Student: What chemical problem does this site pose for a binder?

Tutor: The target, 16S rRNA aminocarboxypropyltransferase from Nitrososphaerota, offers mostly loops, where hydrophobic side chains lie among lysines and arginines. A binder has to cover the greasy patches while accommodating the charges. All the structures and outcomes we discuss are computed, not measured.

Student: The target sequence is: MSESSAIPLELAVLMYRQDDPNKCTASRLVKFKMAKEVRRVPITFLVLNPFAEKMVTPNDMKKFRGICAIDCSWKLATQVINTSKKFFNNRKLPALLAGNPTNYAKLGMLSTVEAISAALYILNYKEMAREILNKFKWGHTFMDLNSEILEDYSHALGQDEIITIEKDYFPHIFNS

The starting 67-residue minibinder is: QISESTLEEMRMFAHQYLSPEEREEFKQLEKEGAGKDEDAFMKAFVKLVDRAAERDPDALDFFLYPN

Predicted complex (target, then binder):
């Protein structure tokens, strides 16, 4: 049995009502042909959902053919994301610092491209994680801030170890 | 939890892109695993998708553009 599939991981974005598509990293990924725009979440894709109960871990390798991000207004996101948070393919990211100029160094305020890059890194598609960021002037900043914690997350044995890593890196947030 | 609508979509994929032998494999997988161990079920199903895509790359698009 070969674990080295030649078929690459696909990227998809589900976009609702963008006010400024030139500033939306999801729209730019589609423009650059690095992600496909979809009208619904493909059932074989890992869906990035900040309200999901399960985190992205290395255990998710080979369970999915792609990663789907949802990029919509925060009003629509709340309604859509809450109804899907328990679905089998929904995952949230562990704690990470935003590199984008709007939210620089804020915990958990990731742009779409940063969220996809983090998921790719944790799933051990590390070259692809870096490549999608190269389309953005500030993209290297995300890795500058997070490379050590992302490396640790990418070797975690499961969600409990991810939680331990979060507490080690951000004790003032996660420790009482 | 894998919904019945998701399973129906997988069955439609199996009918269109899997060989007769692979379709029997999927039927057995569905009976034994879909409700008991979702991770093992998804890994096995993704392997079937990958094998179909090696024969016909359009198989990957089935789930992107369902109609």
């Amino acid at each position: 049995m070969s674990e080295s599939s030649a078929i690459p991981l696909e990227l998809a974005v589900l976009m609702y009502r963008q006010d400024d598509p030139n500033k939306c990293t999801a729209s730019r990924l589609v423009k650059f042909k690095m992600a496909k725009e979809v009208r619904r979440v493909p059932i074989t894709f890992l869906v990035l959902n900040p309200f999901a109960e399960k985190m992205v871990t290395p255990n998710d390798m080979k369970k999915f053919r792609g990663i789907c991000a949802i990029d919509c207004s925060w009003k629509l996101a709340t309604q859509v994301i809450n109804t899907s948070k328990k679905f089998f393919n929904n995952r949230k990211l562990p704690a990470l610092l935003a590199g984008n100029p709007t939210n620089y160094a804020k915990l958990g305020m990731l742009s779409t491209v940063e969220a996809i890059s983090a998921a790719l890194y944790i799933l051990n598609y590390k070259e692809m994680a870096r490549e999608i960021l190269n389309k953005f002037k500030w993209g290297h900043t995300f890795m500058d801030l997070n490379s050590e914690i992302l490396e640790d997350y990418s070797h975690a044995l499961g969600q409990d170890e991810i939680i331990t890593i979060e507490k080690d890196y951000f004790p003032h947030i996660f420790n009482s | 939890q894998i919904s019945e609508s998701t399973l129906e979509e997988m069955r439609m994929f199996a009918h269109q892109y899997l060989s007769p032998e692979e379709r029997e494999e999927f039927k057995q997988l569905e009976k034994e695993g879909a409700g008991k161990d979702e991770d093992a079920f998804m890994k096995a199903f993704v392997k079937l998708v990958d094998r179909a895509a090696e024969r016909d790359p359009d198989a990957l698009d089935f789930f992107l553009y369902p109609n």

Is binding lower or higher with arginine in place of the binder's Lys47 and serine in place of Asp61?

Tutor: Much lower, the predictions say. Asp61, in helix 4, forms a salt bridge with target Lys36, though it lies near the like-charged Glu10. Lys47, in helix 3, has no steady contact. The new design has no reliable placement. Losing the bridge may matter, but the changes cannot be separated.

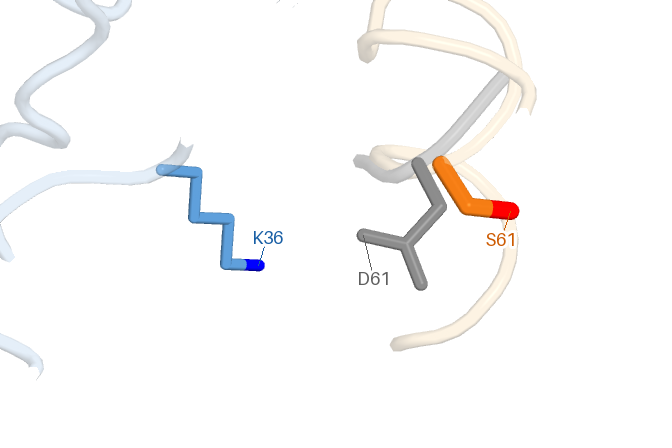
Serine in place of Asp61 beside target Lys36, with the old side chain gray, the new orange and target residues blue. In every panel, a dashed line is a polar contact in that particular model; the text counts only contacts that most of the models share.

Student: How do tyrosine in place of Lys47 and tryptophan in place of Leu60 affect the favourability of binding?

Tutor: It is predicted to fall steeply. Leu60, in helix 4, rests against target Ile7, and with these changes no clear binding arrangement emerges. Tryptophan may be too bulky there, though tyrosine could share the blame.

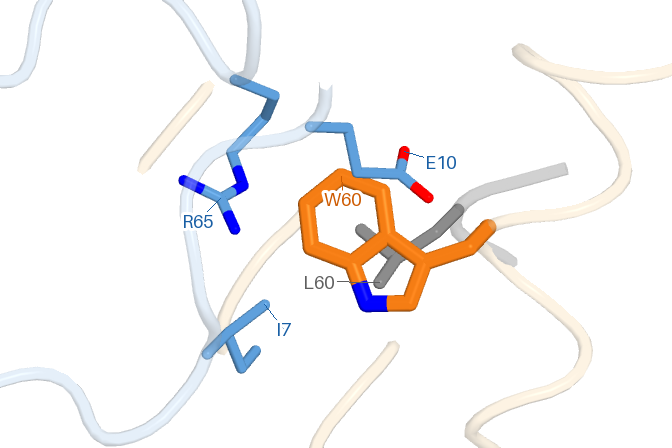
Tryptophan in place of Leu60, with target Ile7, Glu10 and Arg65.

Student: Would tryptophan in place of Glu54 bind any differently from the incumbent, our best design so far?

Tutor: Yes, far more weakly, as modelled. Glu54, in helix 3, has no steady partner, yet the new design cannot be placed with confidence. Lost contacts don't explain this; perhaps the large ring fits poorly.

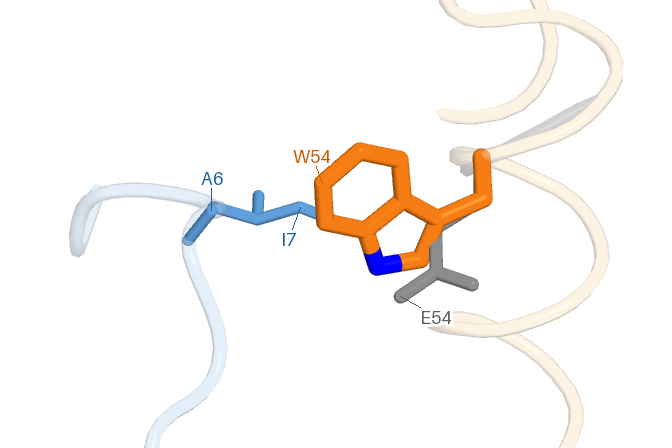
Tryptophan in place of Glu54, with target Ala6 and Ile7.

Student: Would arginine in place of Lys43, with glutamate in place of Asp50, be a gain or a loss?

Tutor: A large predicted loss. From helix 3, Lys43 touches target Lys63, while Asp50 touches target Ile7 and pairs with Arg65. Both changes preserve charge, yet the binding geometry becomes uncertain, suggesting that length or shape matters at one or both positions.

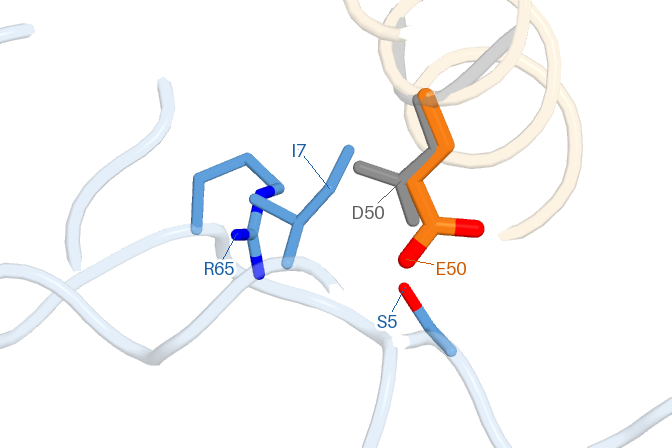
Glutamate in place of Asp50, with target Ser5, Ile7 and Arg65.

Student: Does alanine in place of Thr6 make a better or a worse binder?

Tutor: A better one, by prediction, so it replaces the starting design as incumbent. Thr6, in helix 1, touches target Ile43 and Phe88. Alanine keeps only Ile43, and binder Val46 loses contact with target Arg65. The contacts don't explain the gain, but alanine's stronger preference for helices might.

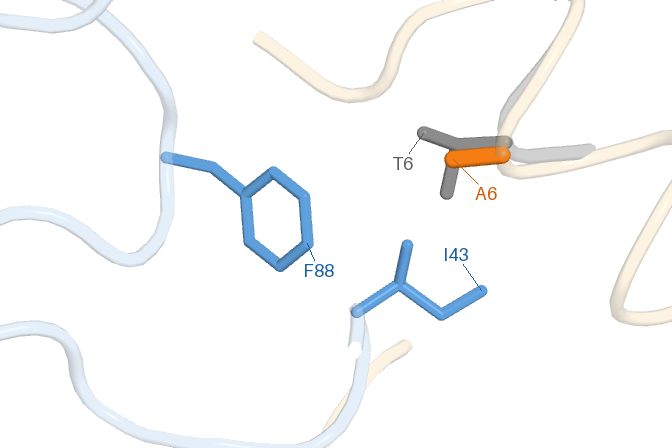
Alanine in place of Thr6, with target Ile43 and Phe88.

Student: True or false: alanine in place of Lys43 would cost some binding.

Tutor: False; predicted binding improves, and this change is kept too. Alanine still touches target Lys63, probably sparing it a repelling positive neighbour. Binder Asp39 gains a salt bridge to target Arg91, while also nearing the like-charged Asp60. Binder Met42 picks up target Thr44, and binder Leu64 loses target Pro42.

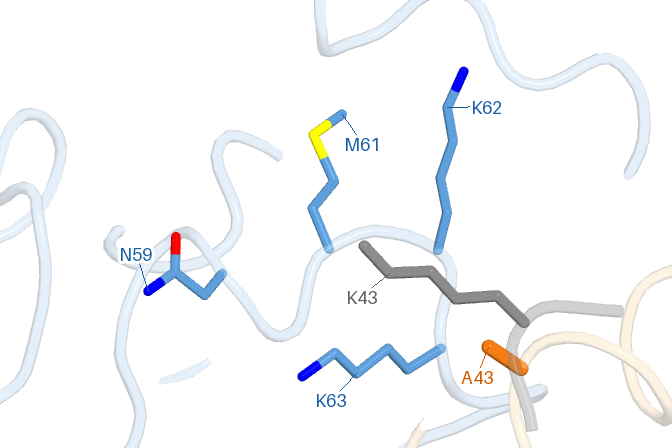
Alanine in place of Lys43, with target Asn59, Met61, Lys62 and Lys63.

Student: Is binding lower or higher with tyrosine in place of Leu60?

Tutor: Much lower, as computed. In the incumbent, Leu60 lies against target Ile7 and Arg65. Tyrosine keeps Arg65 but loses Ile7, and a new contact between binder Val46 and target Thr44 doesn't compensate. A branched aliphatic side chain seems to meet Ile7 better than a flat ring does.

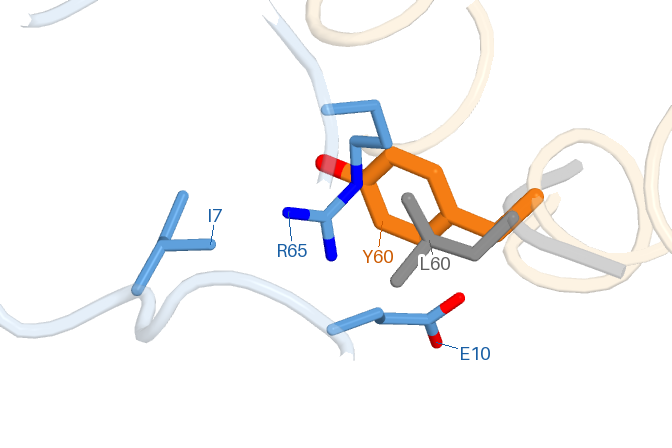
Tyrosine in place of Leu60, with target Ile7, Glu10 and Arg65.

Student: How does threonine in place of Ser19 affect the favourability of binding?

Tutor: It is essentially unaffected in the prediction, so the incumbent stays. Neither side chain at this binder loop position makes steady contact with the target.

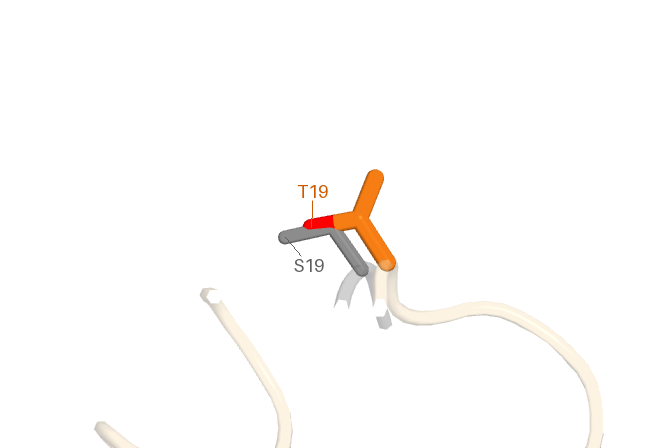
Threonine in place of Ser19, with no target residue near enough to draw.

Student: Would tyrosine in place of Glu9 leave the design binding any differently?

Tutor: Yes, it is expected to bind far more weakly. Glu9, in helix 1, forms a salt bridge with target Arg40 and leans on Ile43. With tyrosine, the binder finds no convincing position, plausibly because a neutral ring cannot replace that charge pairing.

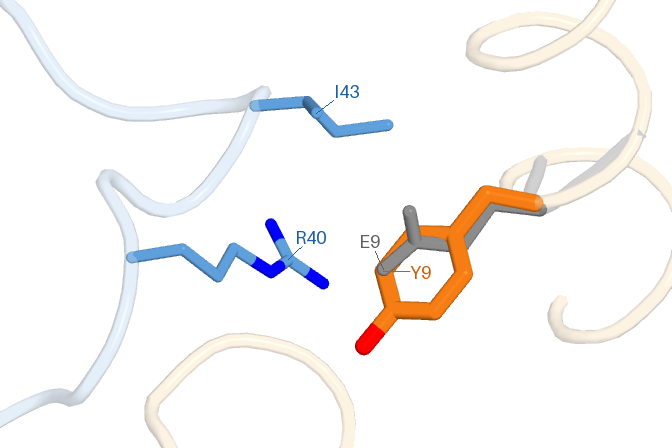
Tyrosine in place of Glu9, with target Arg40 and Ile43.

Student: Would aspartate in place of Phe63 be a gain or a loss?

Tutor: A heavy loss in modelled binding. Phe63, in helix 4, covers target Ile43 and Thr44 and makes a backbone hydrogen bond to Arg40. Aspartate leaves the complex poorly defined. It likely removes hydrophobic packing and brings a charge that is costly to bury.

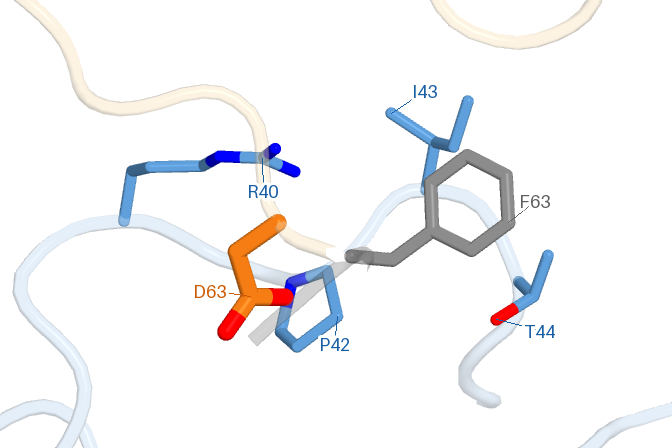
Aspartate in place of Phe63, with target Arg40, Pro42, Ile43 and Thr44.

Student: Do alanine in place of Gly33 and glutamine in place of Lys47 make a better or a worse binder?

Tutor: Neither; predicted binding stays comparable, and the changes are dropped. These positions, in helices 2 and 3, have no lasting target contact before or after. Binder Asp61 is no longer close to target Glu10, without evident benefit.

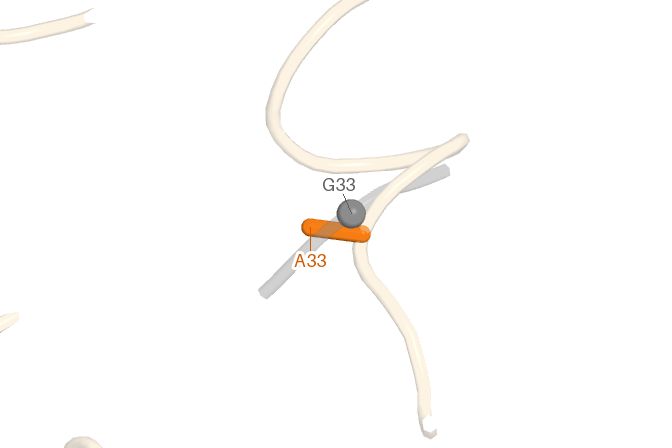
Alanine in place of Gly33, with no target residue near enough to draw.

Student: True or false: glutamate in place of Phe63 would cost some binding.

Tutor: True, much of the predicted binding is lost. Where the ring covers target Ile43 and Thr44, glutamate gives no dependable fit. It is longer than aspartate and also fares badly, suggesting that extra reach cannot make up for a missing nonpolar surface.

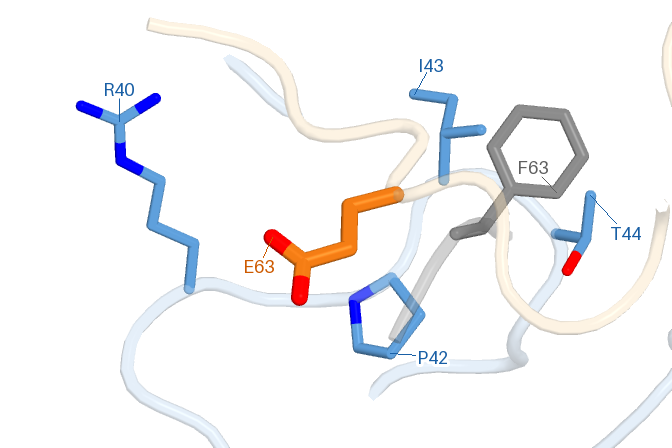
Glutamate in place of Phe63, with target Arg40, Pro42, Ile43 and Thr44.

Student: Is binding lower or higher with phenylalanine in place of Leu64?

Tutor: Far lower, by prediction. Leu64, in helix 4, touches target Lys36 and Phe45. Phenylalanine keeps those and adds target Glu10, Val38 and Pro42, so contacts alone don't explain the drop. The ring may crowd the site, since touching more need not mean fitting better.

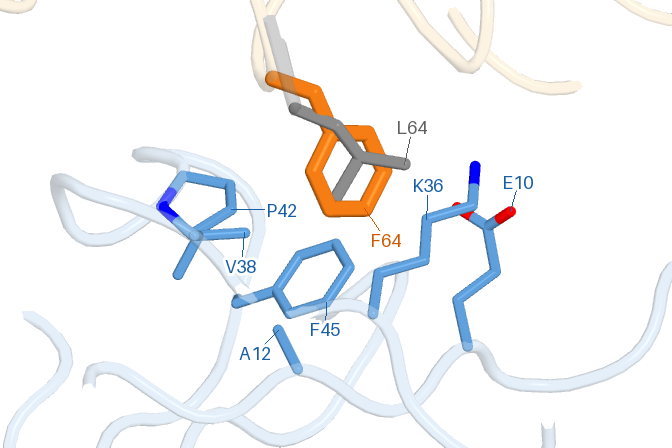
Phenylalanine in place of Leu64, with target Glu10, Ala12, Lys36, Val38, Pro42 and Phe45.

Student: What happens to the favourability of binding with phenylalanine in place of Leu60 and arginine in place of Asn67?

Tutor: It goes down sharply, as computed. Leu60 meets target Ile7 and Arg65, whereas the terminal Asn67 has no steady partner. The new design's placement is unreliable. Another ring at position 60 is the likelier cause, though this pair doesn't isolate it.

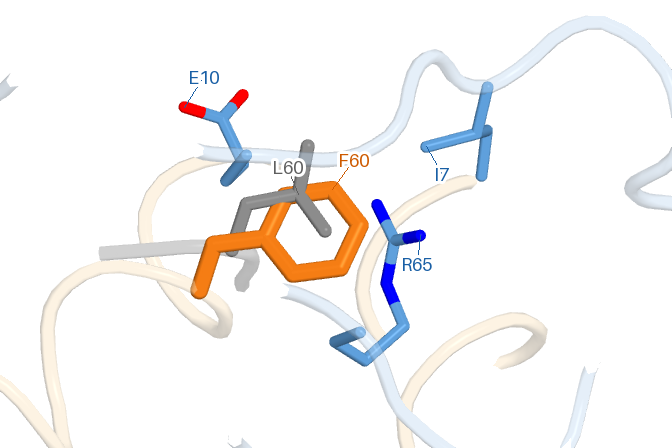
Phenylalanine in place of Leu60, with target Ile7, Glu10 and Arg65.

Student: Would leucine in place of Asp39 bind any differently from the incumbent?

Tutor: Yes, far more weakly in the prediction. Asp39, in helix 3, forms salt bridges with target Lys54, Lys63 and Arg91. Leucine cannot, and no trustworthy complex emerges. That positive cluster appears to want a negative partner, despite target Asp60 nearby.

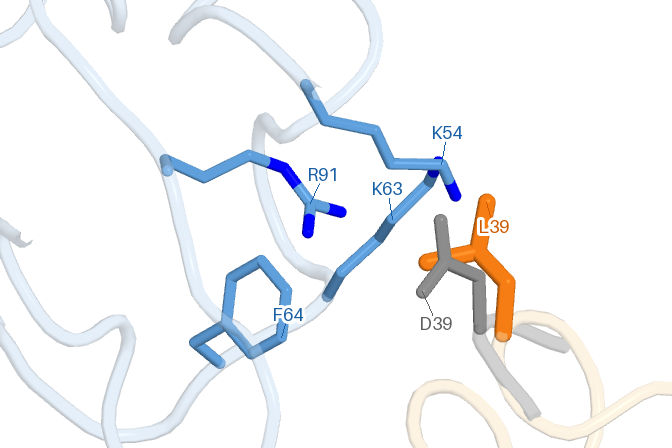
Leucine in place of Asp39, with target Lys54, Lys63, Phe64 and Arg91.

Student: Would methionine in place of the binder's Lys36, with leucine in place of Glu54, be a gain or a loss?

Tutor: A predicted gain, and both are kept. Binder position 36, in a loop, has no steady contact either way. Glu54 only grazes target Ile7, while leucine settles against it. Leucine may supply hydrophobic contact without tryptophan's bulk, although methionine could contribute too.

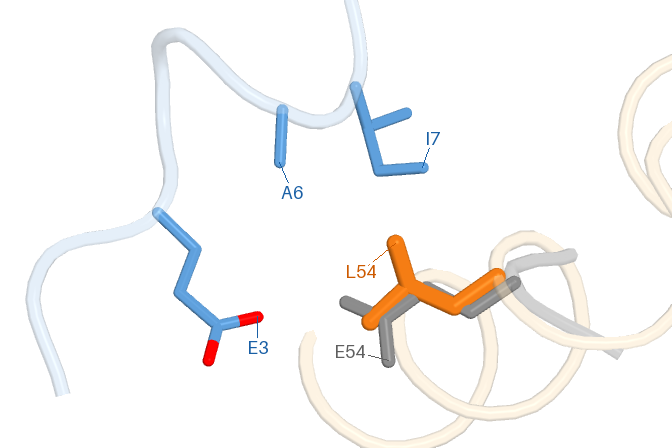
Leucine in place of Glu54, with target Glu3, Ala6 and Ile7.

Student: Which design is best overall?

Tutor: This one, carrying Ala6, Met36, Ala43 and Leu54. It is predicted to bind far better than the start, with a confidently modelled interface.

Its sequence is: QISESALEEMRMFAHQYLSPEEREEFKQLEKEGAGMDEDAFMAAFVKLVDRAALRDPDALDFFLYPN

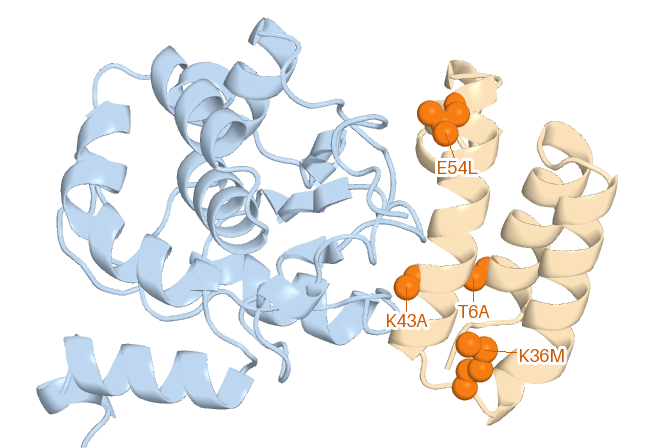
The final complex, with the target pale blue, the binder pale orange and side chains that differ from the start as orange spheres.

Student: So what does this target want from a binder?

Tutor: The predictions favor acidic side chains facing its positive ones: binder Asp39 against target Lys54, Lys63 and Arg91, and binder Glu9 against target Arg40. Binder Asp50 and Asp61 pair with target Arg65 and Lys36 respectively, though their importance rests on paired changes.

They also favor well-sized hydrophobic groups: binder Phe63 over target Ile43 and Thr44, Leu60 and probably Leu54 against target Ile7, and Leu64 against target Val38 and Phe45. Binder Met42, Phe45 and Val46 gather around target Thr44, but no design varies them. Small alanines suit binder positions 6 and 43.

They disfavor acids at binder position 63, uncharged replacements such as tyrosine at 9 or leucine at 39, a positive charge at 43, and aromatic rings at 54, 60 or 64.